# Editing a minibinder against an NADPH-dependent FMN reductase-like protein

The target is an NADPH-dependent FMN reductase-like domain-containing protein from Actinomycetes.

Target sequence: MRTLLVLHHSPTPRLRSLLDAVLAGAQHEDLPPLEVHVVEALQVTIDDFLSADGYLLGTPANFGYMSGAMKHAFDSTYDDTRGKVSRRPYSFWIHGRSDTTGARRSLESITTGLEWRLAAQPVEILRVESDEQREALTELGGTMAALVADLG

Starting binder: MVEFFRLEVRQEGNNLIITIVPLGDTITRSEFIDGALQAMKEAREKGIDINELVFEVKRKKRKR

The two are predicted to dock like this:
């Protein structure tokens, strides 16, 4: 059975609601057997990264950068994971008030170092999400889950 | 054939992009999941390495 790690920092009700939209897709009943391992950034372990077949990352854009919790997750595990998780598929979603570019660039820099491959179009949301953006989050979750489940 | 979707393939730089395009104005989540799984099945049948693909969804409401 394959594992999708959904690694997120969602400390507010809005961010939790966006995570719920992603999980509605990733945990959809029509998917083949898949473990969806949902982990808050401050709780992630090296083994969570090593054991997953794919990754879906969620962060607010705080001051234009990824959250400190997400940065810490990577900083505290990078030396023990780099080179061991190459070419695994990933994607992400970002929510910010005014600009998500810095958070996106930070994620891209880190995932390039981990040699992960982008496997689905990410979703970046400013301010209040539209209905279309909520559906895009669900579609992102479902696409990543379907892809990881199919890696056999 | 899945009547709720069509698939488009294009190249952007070094990535192959598979776009799932809903044929109607709305699509259920079950229909979307079925389409994504079918797209991956078709890619494998054509010998395309799914590990080199990027997936996206293009909505019908998007105006030209």
């Amino acid at each position: 059975m394959r594992t999708l790690l959904v690694l997120h920092h969602s400390p507010t009700p809005r961010l939790r609601s966006l995570l719920d939209a992603v999980l509605a897709g990733a945990q959809h009943e029509d998917l083949p057997p898949l473990e969806v391992h949902v982990v808050e950034a401050l709780q992630v372990t090296i083994d969570d990264f090593l054991s997953a077949d794919g990754y879906l990352l969620g962060t607010p854009a705080n001051f234009g950068y990824m959250s400190g919790a997400m940065k810490h997750a990577f900083d505290s595990t990078y030396d023990d994971t780099r080179g061991k998780v190459s070419r695994r598929p990933y994607s992400f979603w970002i929510h910010g008030r005014s600009d998500t570019t810095g958070a996106r660039r930070s994620l891209e820099s880190i995932t390039t170092g981990l040699e992960w491959r982008l496997a689905a179009q990410p979703v970046e949301i400013l301010r209040v999400e539209s209905d279309e953006q909520r559906e895009a989050l669900t579609e992102l979750g479902g696409t990543m889950a379907a892809l990881v489940a199919d890696l056999g | 054939m899945v009547e709720f979707f069509r698939l488009e393939v294009r190249q952007e730089g070094n990535n192959l992009i598979i776009t799932i395009v809903p044929l109607g104005d709305t699509i259920t989540r079950s229909e979307f999941i079925d389409g994504a799984l079918q797209a991956m099945k078709e890619a494998r049948e054509k010998g395309i390495d799914i590990n080199e693909l990027v997936f996206e969804v293009k909505r019908k409401k998007r105006k030209r």

All structures and binding effects described here are computed predictions, not laboratory measurements.

## R29K

The R29K edit, in the binder's helix, leaves predicted binding about the same. R29 forms a salt bridge with target E135 and rests against T138. Lysine keeps T138 and touches target A24 and H28, while binder R59 picks up the bridge to E135, which may offset the loss. The starting design remains the current lead.

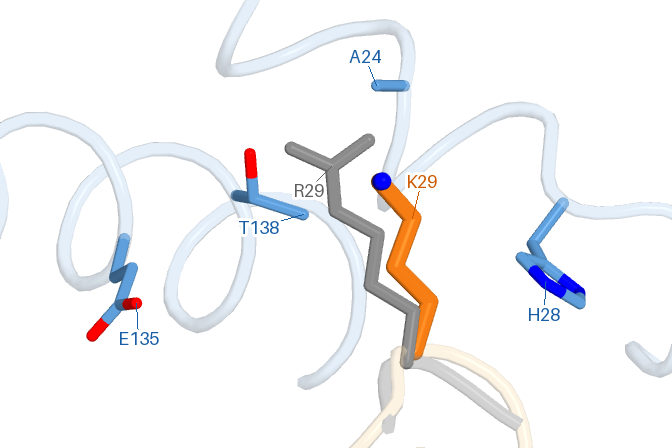
R29K beside target A24, H28, E135 and T138, with the old side chain gray, the new one orange and target residues blue. Each close-up shows one of several predicted models, with close polar atoms joined by dashes; the text goes by what most predictions agree on, which may be fewer bonds.

## S30Q

With S30Q, one position along the helix, the candidate is a poorer predicted binder. Serine hydrogen-bonds to target D30, whereas the glutamine candidate cannot be placed reliably on the target. A short polar side chain may fit better here, and S30 stays.

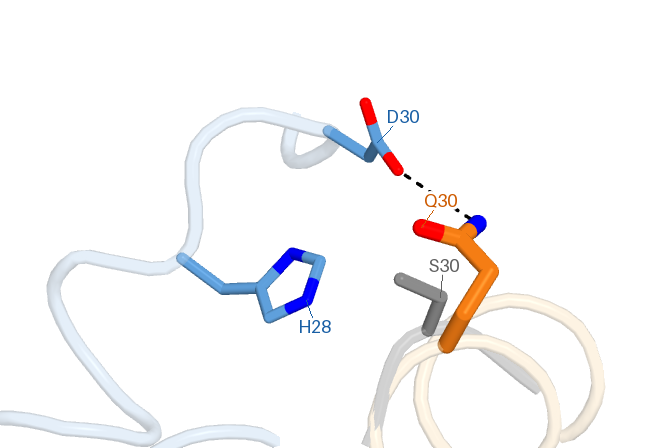
S30Q with target H28 and D30.

## V54F

V54F, in the binder's third strand, is computed to be strongly favorable. Valine touches only target A120, while phenylalanine spreads across L118, A119, A120 and Q121. The broad ring probably buries surface that valine cannot reach. Elsewhere, the salt bridge to target E135 passes from binder R29 to R59. This candidate becomes the current lead.

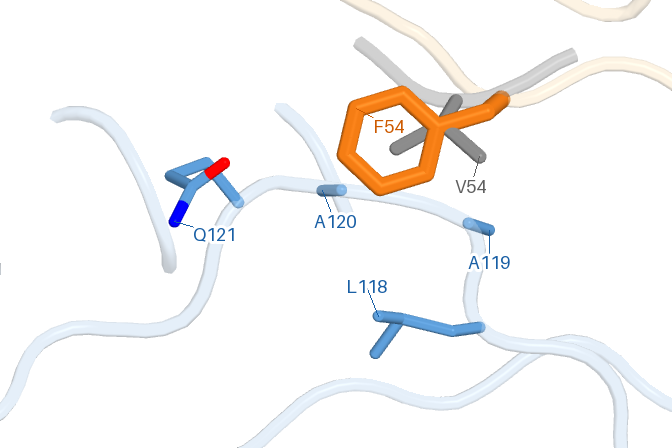
V54F with target L118, A119, A120 and Q121.

## R44A

For the helix edit R44A, the predicted effect is strongly negative. Arginine holds target D150 through both a salt bridge and a hydrogen bond to its backbone. Alanine's methyl group can supply neither, which may explain why no dependable binding arrangement emerges. R44 is retained.

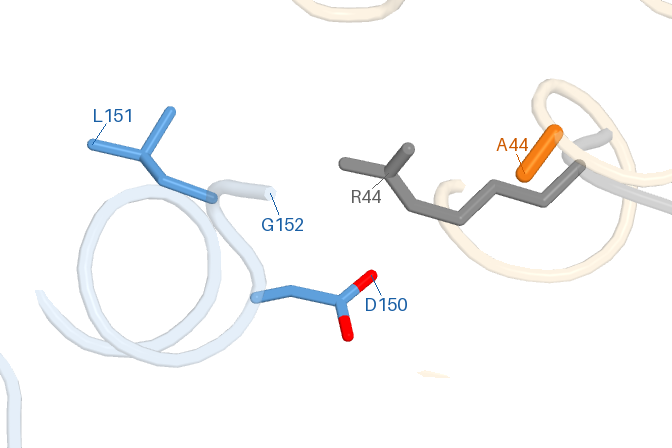
R44A with target D150, L151 and G152.

## F32R+I33N+M40F

Combining F32R+I33N+M40F in the helix gives a much poorer predicted binder. In the current lead, F32 lies against target E139, I33 nestles among H28, D30, L31 and G142, and M40 meets A146, L147 and D150.

The candidate's placement is uncertain. Polar replacements at 32 and 33 could spoil the packing, and a rigid ring at 40 could crowd it, but these effects cannot be separated. All are dropped.

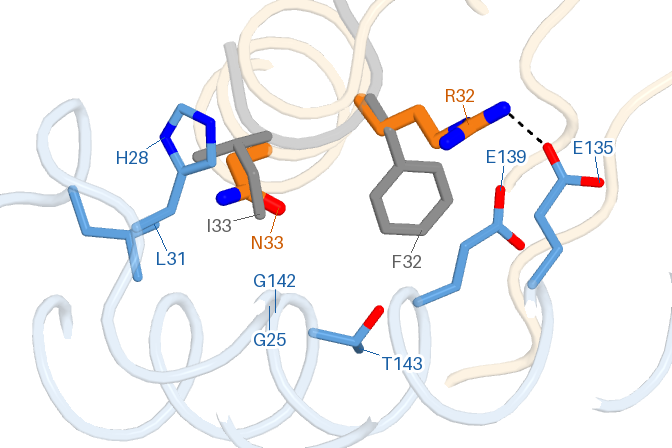
I33N and F32R with target residues including H28, L31, E139 and G142.

## A36L

The helix edit A36L makes a better predicted binder. Alanine has no lasting contact with the target, whereas leucine reaches target T143 and A146, although neighboring binder L37 loses its contact with A146. The larger nonpolar side chain plausibly fills spare room between the binder and target helices. A36L joins V54F in the current lead.

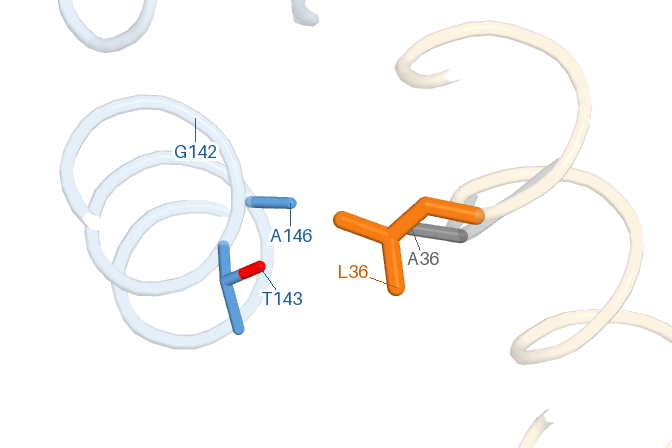
A36L with target G142, T143 and A146.

## S30Q+I50H+E52Y

S30Q+I50H+E52Y, spanning the helix and the loop after it, is computed to be strongly unfavorable. Binder position 30 switches its hydrogen bond from target H28, its partner in the current lead, to D30. Where I50 only grazes target D150, histidine hydrogen-bonds to it and adds a backbone hydrogen bond with R117. Tyrosine gives up E52's salt bridge to target R87 and merely brushes R87 and R117.

Elsewhere, binder F55 gains a backbone hydrogen bond with target Q121, but I33 loses target D30 and G142, and N51 loses target L151. The new hydrogen bonds apparently do not repay the lost packing and charge pairing. S30Q was unfavorable alone, but its share here is unknown. The current lead stands.

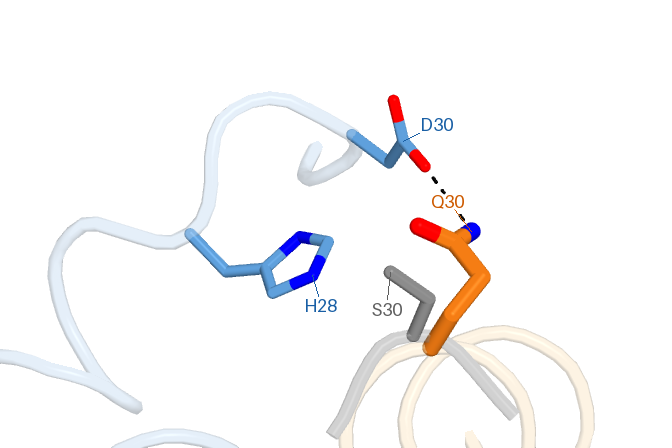
S30Q with target H28 and D30.

## E52D

The loop edit E52D is neutral for predicted binding. Glutamate pairs with target R87, and the shorter aspartate pairs with R117 instead, while binder N51 loses contact with target L151. Trading one arginine partner for another seems to be an even exchange, and the edit is not adopted.

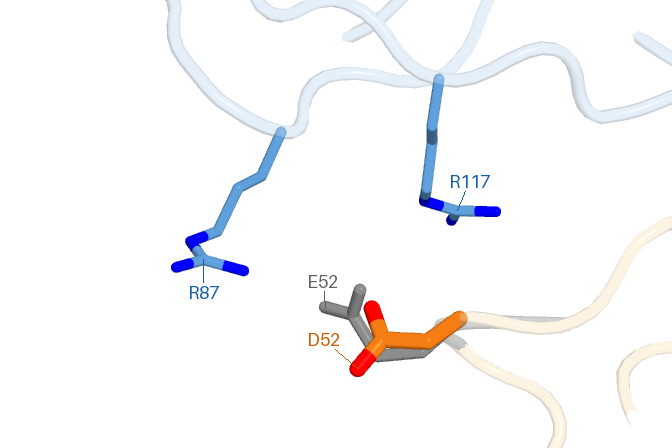
E52D with target R87 and R117.

## I17V

Predicted binding hardly moves with I17V, in the binder's second strand. Neither side chain keeps contact with the target. Binder R44 gains a hydrogen bond to the backbone of target D150, without evident benefit, and I17 stays.

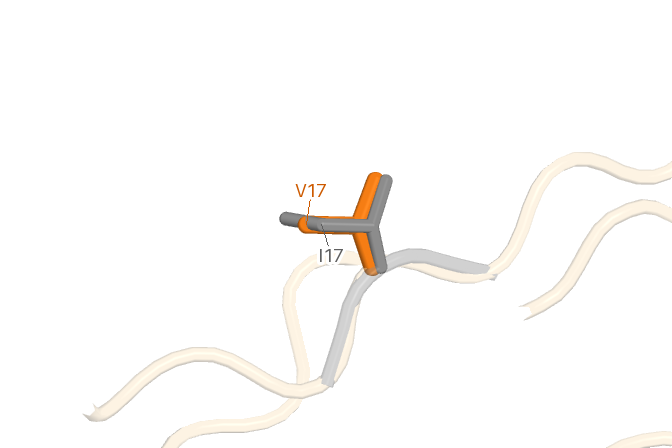
I17V, with no target residue close enough to draw.

## N15S

N15S, also in the second strand, is computed to be neutral. Both asparagine and serine lack a steady target partner, so there is probably little for this polar swap to alter. The current lead is unchanged.

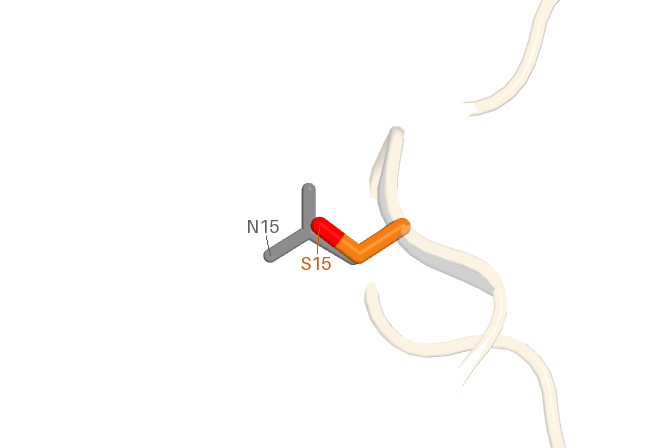
N15S, with no target residue within drawing range.

## E8D

In the binder's first strand, E8D has no appreciable predicted effect. It shortens the side chain and preserves the charge at a position that does not steadily engage the target. E8 is kept.

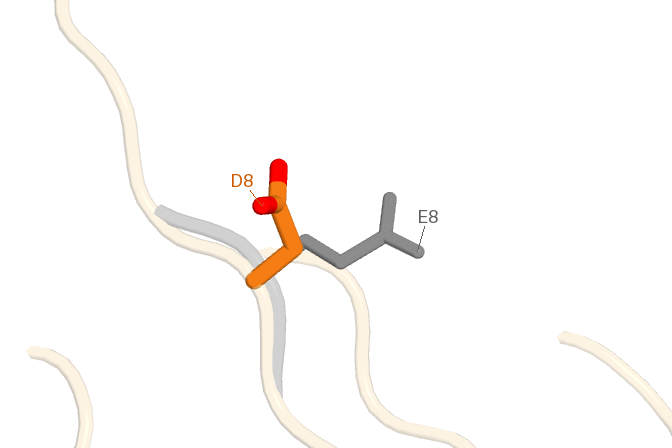
E8D, with no target residue near enough to show.

## F5E+N15S+E52D

The predicted effect of F5E+N15S+E52D is positive. Binder positions 5 and 15, in the first and second strands, have no stable target contacts before or after. In the loop, D52 now bridges both target R87 and R117, where E52 reaches only R87.

That pairing is a tempting explanation, yet E52D and N15S were each neutral alone. The gain could come from F5E, which is untested alone, or from the combination. All three edits enter the current lead.

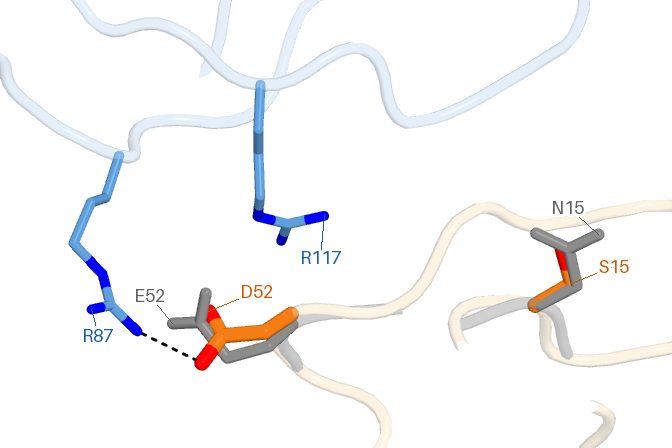
E52D and N15S, shown with target R87 and R117.

## R29E

Reversing a helix charge with R29E leaves predicted binding essentially level. Arginine and glutamate both lean on target T138, and R29 has no salt bridge to lose in the current lead. Together with R29K, this suggests that charge matters little here. The edit is set aside.

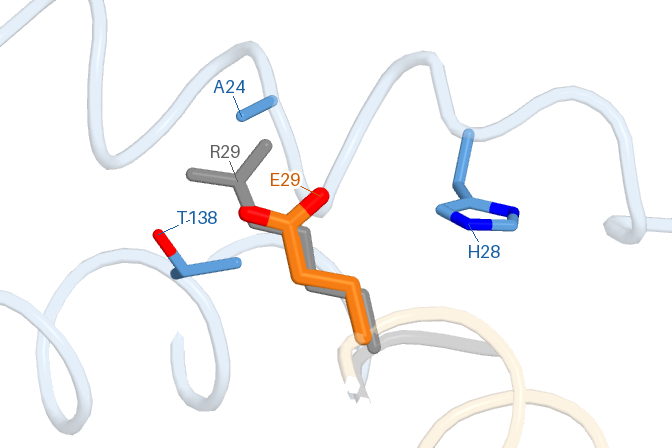
R29E with target A24, H28 and T138.

## R29I+F32S+R44V

The helix candidate R29I+F32S+R44V is a far poorer predicted binder. It replaces the side chains that meet target T138, E139 and D150, respectively, and yields no trustworthy model of the complex. Losing the positive charge at 44 is a plausible cause, given R44A, though removing the F32 ring may also matter. None of these edits is kept.

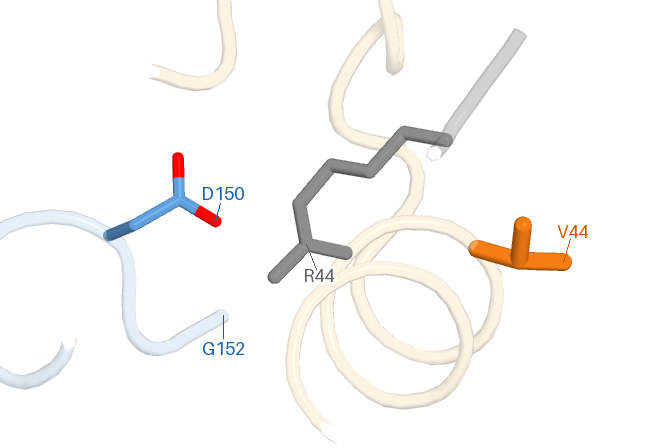
R44V with target D150 and G152, with the candidate overlaid on the earlier design's pose.

## D52E

Restoring the loop glutamate with D52E makes little difference to predicted binding. The salt bridge to target R87 survives and the one to R117 disappears. The double pairing therefore seems unnecessary for the gain from F5E+N15S+E52D, which the contacts leave unexplained. The current lead keeps D52.

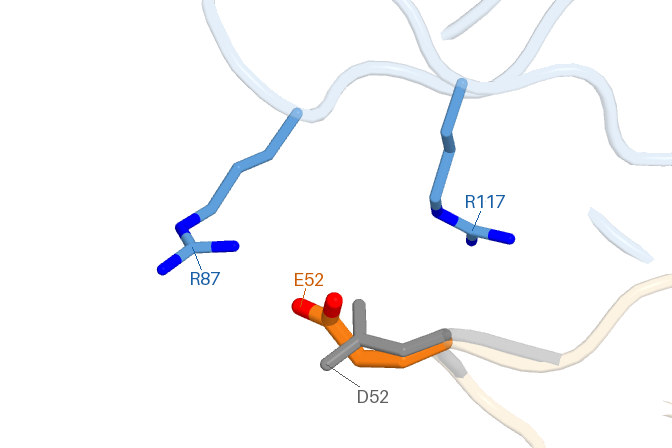
D52E with target R87 and R117.

## R29A+R44K+F55M

R29A+R44K+F55M, in the helix and third strand, is computed to be about neutral. Alanine at 29 only skims target H28 and T138. Lysine at 44 keeps the salt bridge to target D150 but not the hydrogen bond to its backbone. Methionine at 55 preserves phenylalanine's contacts with target T143 and L147 and its backbone pairing with A119.

Meanwhile, binder S30 shifts its hydrogen bond from target H28 to D30, and binder D34 no longer sits against the like-charged D30. The replacements at 44 and 55 appear to preserve the essential chemistry, although gains and losses could be cancelling. The current lead is retained.

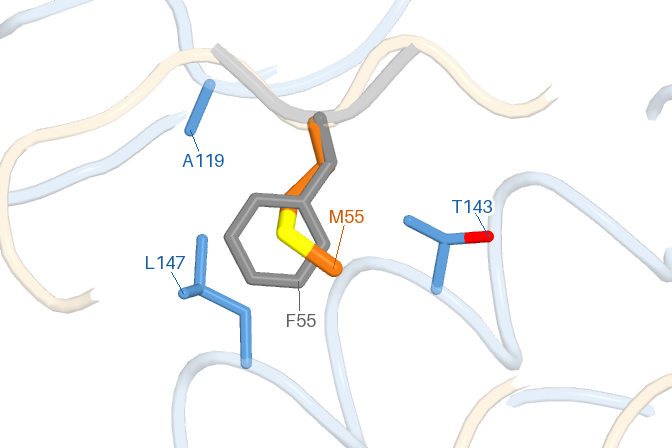
F55M with target A119, T143 and L147.

## The resulting design: F5E+N15S+A36L+E52D+V54F

The best design carries F5E+N15S+A36L+E52D+V54F. It is a far better predicted binder than the starting design, and its interface is modelled with confidence.

Final binder: MVEFERLEVRQEGNSLIITIVPLGDTITRSEFIDGLLQAMKEAREKGIDINDLFFEVKRKKRKR

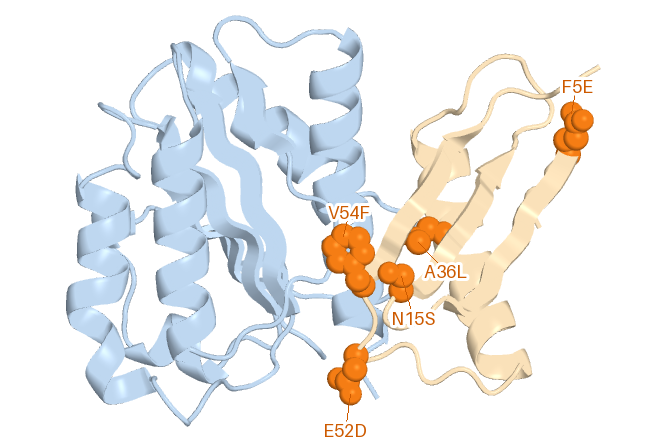
The whole final complex, with the target pale blue, the binder pale orange and side chains that differ from the start as orange spheres.

## What this target wants from a binder

The predictions favor added nonpolar bulk in two places: an aromatic ring at binder position 54, over target L118 to Q121, and leucine at 36, against target T143 and A146. Binder F32, I33, L37 and M40 complete the helix's packing face. Binder N51, L53 and F55 make backbone hydrogen bonds with target R117 and A119, and methionine appears acceptable at 55.

Among polar contacts, the predictions favor a positive side chain at binder 44 facing target D150, and serine over glutamine at 30. Either acidic residue suits binder 52, near target R87 and R117. Binder R59 pairs with target E135 and E139, though no edit tests its importance, and position 29 tolerates either charge.

The predictions argue against removing the charge at 44. Less directly, since these edits appear only in combinations, they also discourage polar replacements at 32 and 33, phenylalanine at 40, and histidine at 50 with tyrosine at 52.